Scientist: The target is the PoNe immunity protein domain-containing protein from the Bacillus cereus group.

Target sequence: MESICIDKFNCLYSMGRPMEVLRDFYPEIIEAMKKGWSGKYRYIDLLWVLSIGLMLDVSKDYIIELEKLVEKEKLNDYLIDFLFSYKDENWEGNTTEFIFVDPYKSIYRVVNAKNKEESVKELKEYLEGKWYKGHSDTGWYDSHENKNDIYNGYWSYESGAIVKILKLDDSSLKNTLYYPYDMVHYQRK

Starting minibinder: MSEEQKRNLVWVRQILNILIKYTGSEEKKEEYKKMSKEIQKEVEQGKNLDKKFELLLKLLNEI

Colleague: All structures and shifts in binding here are computed predictions, with no measurement to confirm them.

Scientist: Is I18E in the binder something I'd regret ordering?

Colleague: Probably; predicted binding gets far worse. I18, on helix 1, rests against the target's D7 and C11, and with glutamate there is no reliable pose. A negative charge beside D7 is likely repelled.

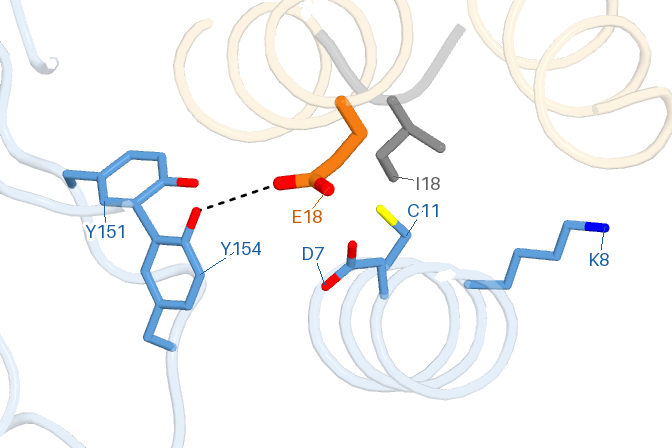
I18E near target D7, K8 and C11, with the old side chain gray, the new one orange and target residues blue. Throughout, dashed lines are the polar contacts of just the one model drawn; the text follows the consensus of the predictions, so the two can differ.

Scientist: Sort I18V into one of three bins: stronger binder, weaker binder, or no change.

Colleague: Stronger binder, as modelled, so it becomes the template for further changes. Valine keeps the contact with target D7 but gives up C11. Elsewhere, binder Q14 gains a hydrogen bond to target S14, and the backbone of binder N61 gains one to target K8. The smaller nonpolar group may let the helix settle better.

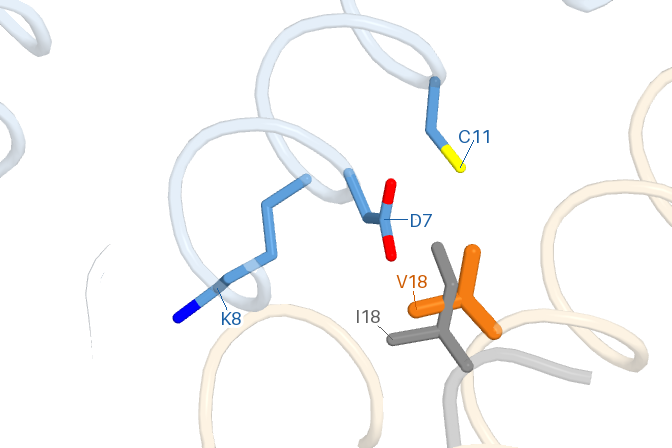
I18V with target D7, K8 and C11.

Scientist: Does Y22K bring about stronger binding than the template's?

Colleague: No, predicted binding weakens sharply. Y22, on helix 1, lies against target S3, I4 and D7, hydrogen bonding to S3, D7 and the backbone of S3 and I4. Lysine yields no convincing complex, probably because it cannot replace the ring and its hydroxyl.

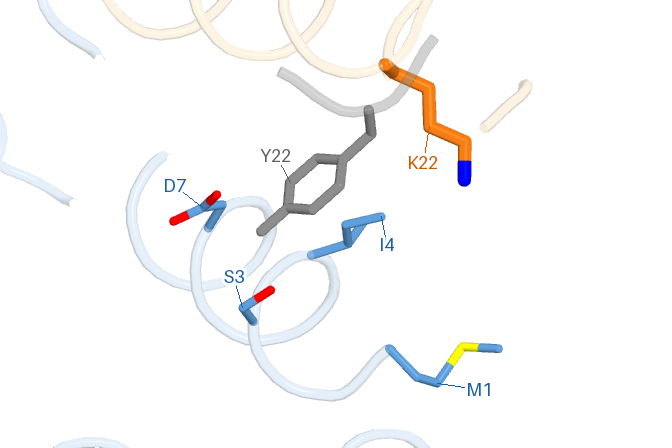
Y22K with target S3, I4 and D7.

Scientist: Which better describes the L60Q design: a stronger binder than the template, or a weaker one?

Colleague: A much weaker one, by prediction. L60, on helix 3, sits against target K8 and C11, and glutamine leaves the binder's placement uncertain. A polar amide presumably suits cysteine and lysine's hydrocarbon stem poorly.

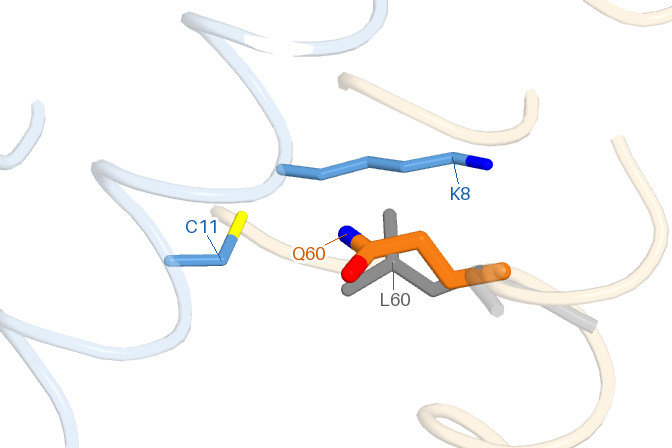
L60Q with target K8 and C11.

Scientist: Would I regret ordering I15K?

Colleague: Probably; computed binding is far worse. I15, on helix 1, only grazes target C11, yet lysine gives no dependable pose. That small contact hardly explains the loss, though a long, charged side chain may not fit there.

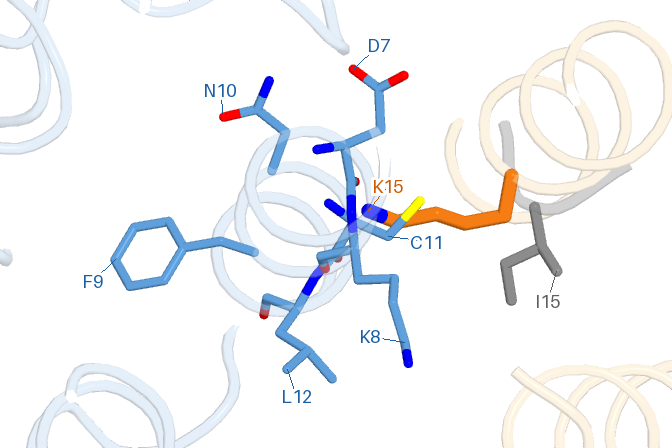
I15K laid onto the template's pose, with target residues D7 through L12.

Scientist: Which bin does W11F fall into: stronger, weaker, or no change?

Colleague: Essentially no predicted change, so the template keeps W11. At this helix 1 position, both rings cover target S14 and M15. Tryptophan's hydrogen bond to the S14 backbone disappears, which suggests it contributes little.

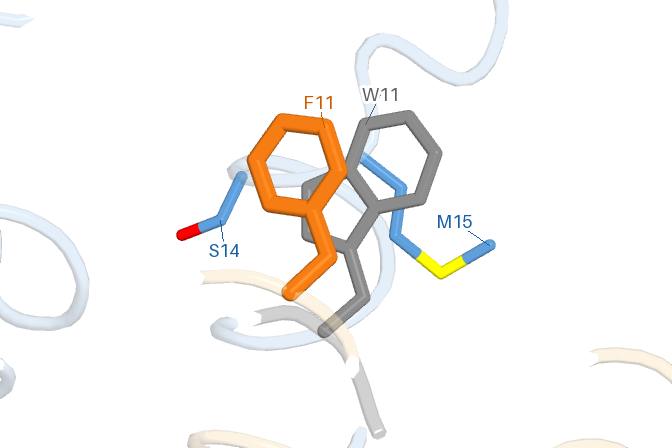
W11F with target S14 and M15.

Scientist: Does I15T give stronger binding than the template?

Colleague: Yes, stronger binding is predicted, and T15 is carried forward. Like isoleucine, threonine only brushes target C11. Binder L60 picks up target L12, while binder W11 and N61 lose their hydrogen bonds to the target. These contacts don't clearly explain the gain; a smaller, uncharged residue may simply fit better.

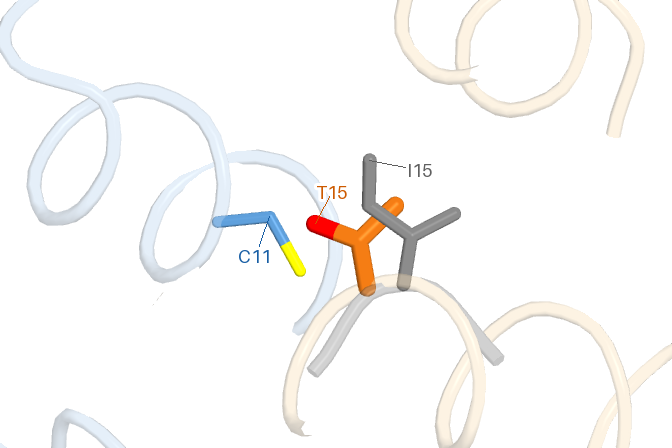
I15T with target C11.

Scientist: Is the L60G design a stronger binder or a weaker one?

Colleague: A far weaker one in the prediction. The binder's leucine now touches target K8, C11 and L12, whereas glycine produces no trustworthy pose. It removes the nonpolar side chain and may also loosen helix 3.

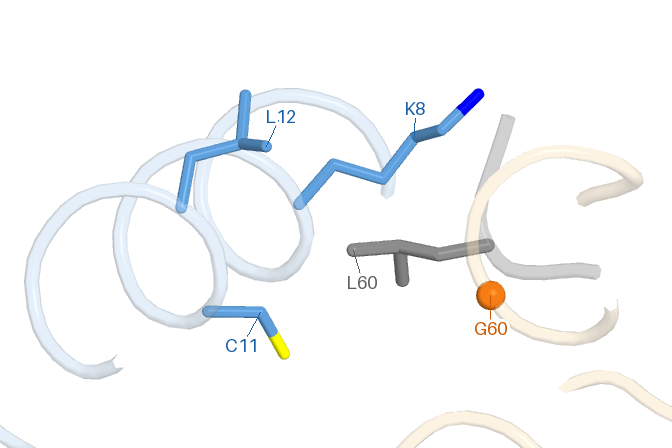
L60G with target K8, C11 and L12.

Scientist: Is W11L an order I'd regret?

Colleague: Not really; expected binding is about the same, and the template stays. Leucine still meets target S14 and M15, so an aromatic ring seems unnecessary. Binder T15 and L57 gain contacts with target M15 and R17, respectively, while binder L60 trades its packing against target K8 and L12 for a backbone hydrogen bond to K8.

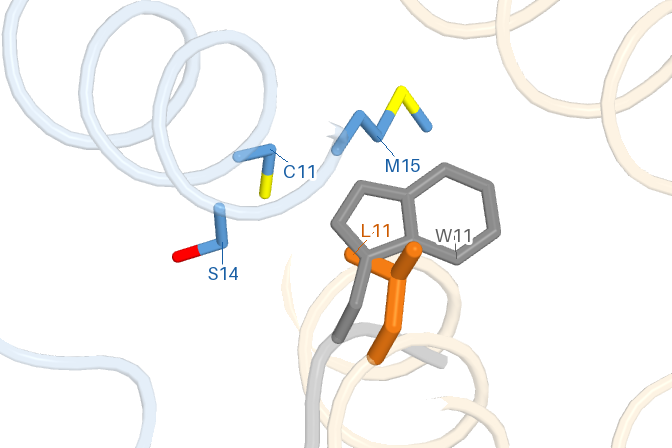
W11L with target C11, S14 and M15.

Scientist: How would you sort F53Q: stronger, weaker, or no change?

Colleague: Stronger, as computed, and Q53 joins the template. On helix 3, phenylalanine scarcely reaches target M15, while glutamine settles against it. Binder T15, L57 and L60 rearrange their contacts just as with W11L, which brings no gain, so those shifts are unlikely to be the whole reason. Flexible glutamine may reach M15 while keeping its amide in water.

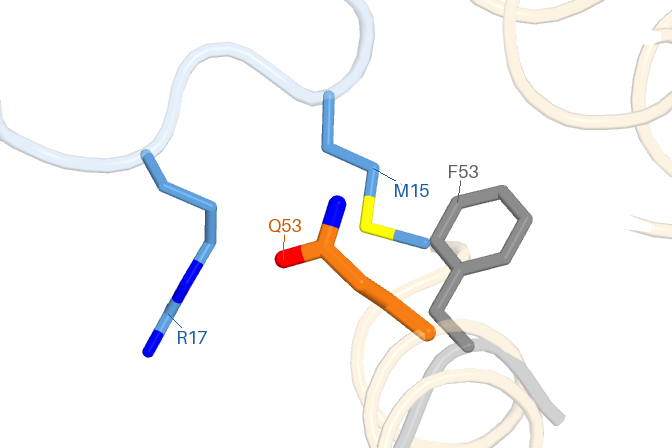
F53Q with target M15 and R17.

Scientist: Does V10G strengthen binding?

Colleague: No; modelled binding roughly matches the template, which keeps V10. This helix 1 valine leans on target Y151, and glycine retains only a trace of that contact. It appears to matter little.

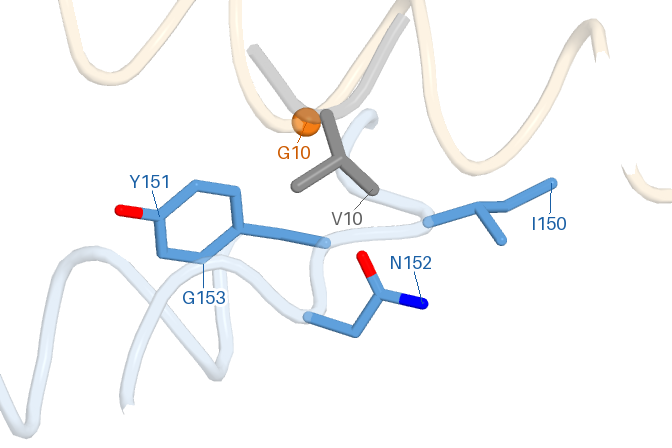
V10G with target Y151, N152 and G153.

Scientist: Which describes the Q14M design, stronger or weaker?

Colleague: Much weaker, by prediction. Q14, on helix 1, nestles against target C11 and G153 and hydrogen bonds to S14 and the G153 backbone. Methionine touches target N10, C11 and G153 but makes neither bond. Binder contacts with target M15 and R17 also drop away, though binder W11 and L60 gain others. Packing alone apparently cannot replace the amide's bonds.

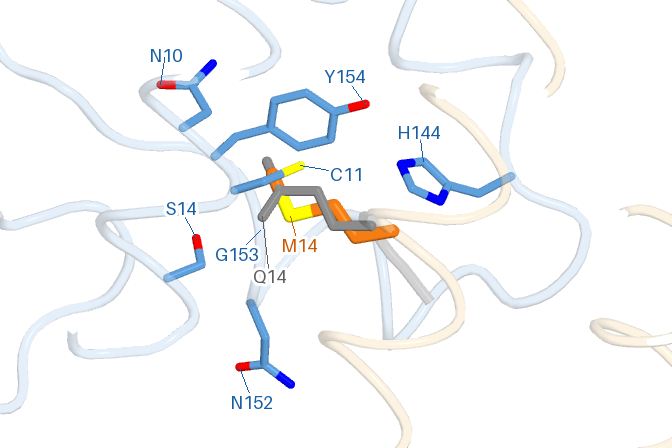
Q14M with target N10, C11, S14 and G153.

Scientist: Would I regret S36N, binding-wise?

Colleague: Probably; predicted binding gets far worse. Neither residue at this helix 2 position makes lasting contact with the target. Still, binder T15 and Q53 lose target M15 and binder L57 loses target R17, while binder W11 and L60 gain contacts with target C11 and K8. The effect looks indirect, and the contacts don't reveal its cause.

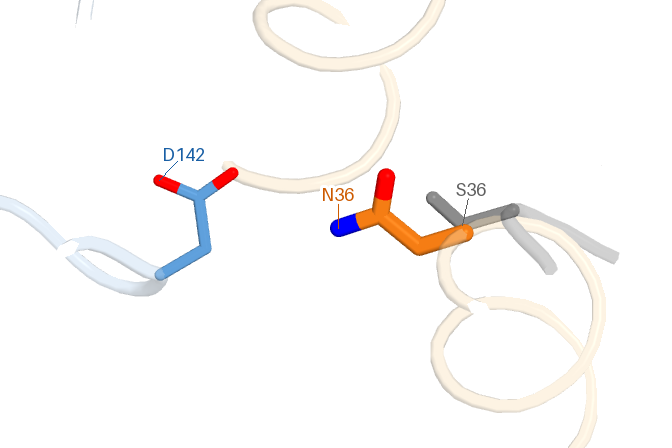
S36N, with the template laid onto the new pose and target D142 drawn.

Scientist: Put L60R in a bin: stronger, weaker, or no change.

Colleague: Weaker by a wide predicted margin, with no credible pose. In this template, L60's contact is a backbone hydrogen bond to target K8, which arginine could in principle keep. Its charge may be unwelcome near K8, but the losses with glutamine and glycine suggest a broader need for leucine's nonpolar bulk.

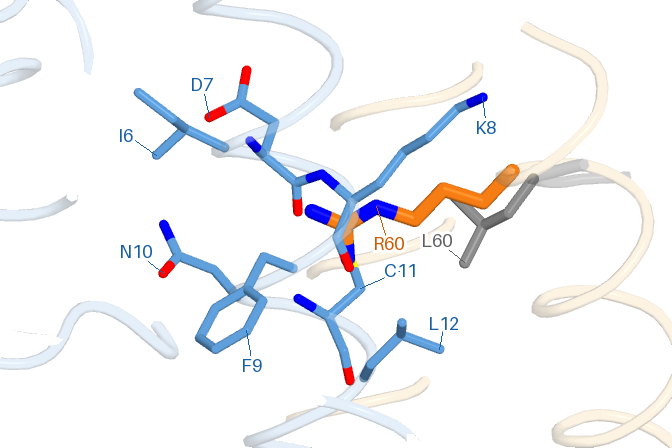
L60R laid onto the template's pose, with target residues I6 through L12.

Scientist: Does T15I bring stronger binding than the template's?

Colleague: No, computed binding falls steeply. Threonine now lies against target M15; isoleucine meets target C11 instead, and the pose shifts. Binder L57 loses target R17, and binder L60 swaps its hydrogen bond to target K8 for packing. The larger side chain may keep the binder from seating well.

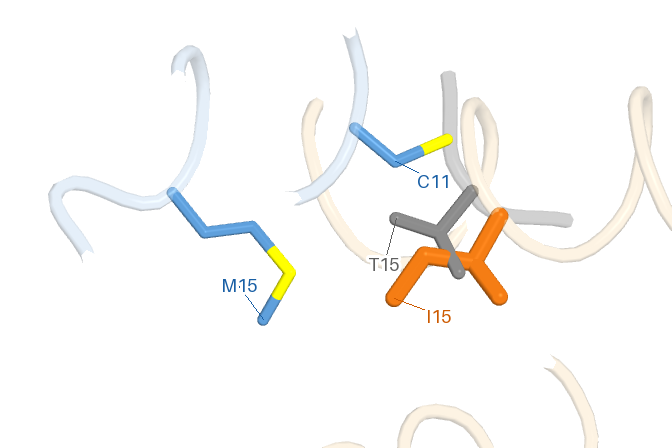
T15I with target C11 and M15.

Scientist: Is the V10E design better described as stronger or weaker?

Colleague: Weaker, as modelled. Valine's contact with target Y151 gives way to packing and a hydrogen bond with target N152. Since glycine is tolerated, losing valine is an unlikely cause. Glutamate's charge may cost more to bring into the interface than its bond repays.

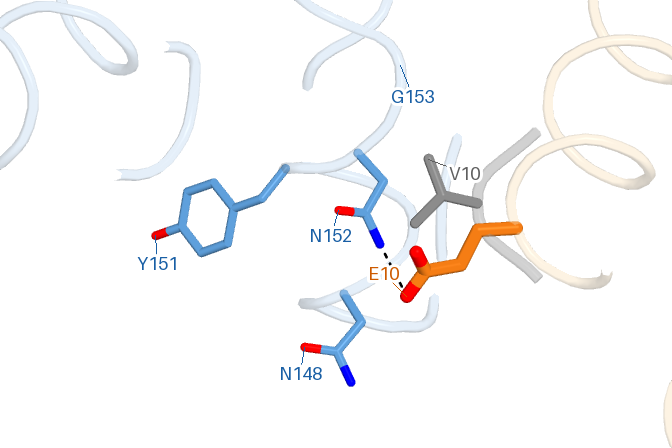
V10E with target Y151 and N152.

Scientist: Which design ranks best overall?

Colleague: The one combining I18V, I15T and F53Q. It is predicted to bind far better than the start, with a confidently modelled interface.

Its sequence: MSEEQKRNLVWVRQTLNVLIKYTGSEEKKEEYKKMSKEIQKEVEQGKNLDKKQELLLKLLNEI

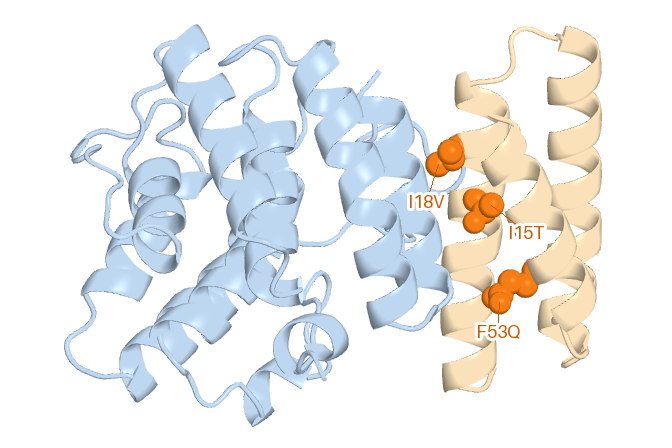
The whole final complex, with the target pale blue, the binder pale orange and the side chains that differ from the start as orange spheres.

Scientist: So what does this target want from a binder?

Colleague: The predictions favor helices 1 and 3 lying across the target's helical face from S3 to M15, with helix 1 also reaching the loop around G153. On the binder, they favor Q14's hydrogen-bonding amide, Y22's ring and hydroxyl, and a nonpolar leucine at 60. Compact, uncharged residues do best at 15 and 18, namely threonine and valine, and glutamine outranks phenylalanine at 53. Binder R13 and K21 form modelled salt bridges with target D149 and D7, though no change tests them.

Binder position 11 accepts tryptophan, phenylalanine or leucine, and 10 accepts valine or glycine. The predictions argue against glutamate at 10 or 18, lysine at 15 or 22, isoleucine at 15, methionine at 14, and glutamine, glycine or arginine at 60. They also favor serine over asparagine at 36, even without a steady target contact there.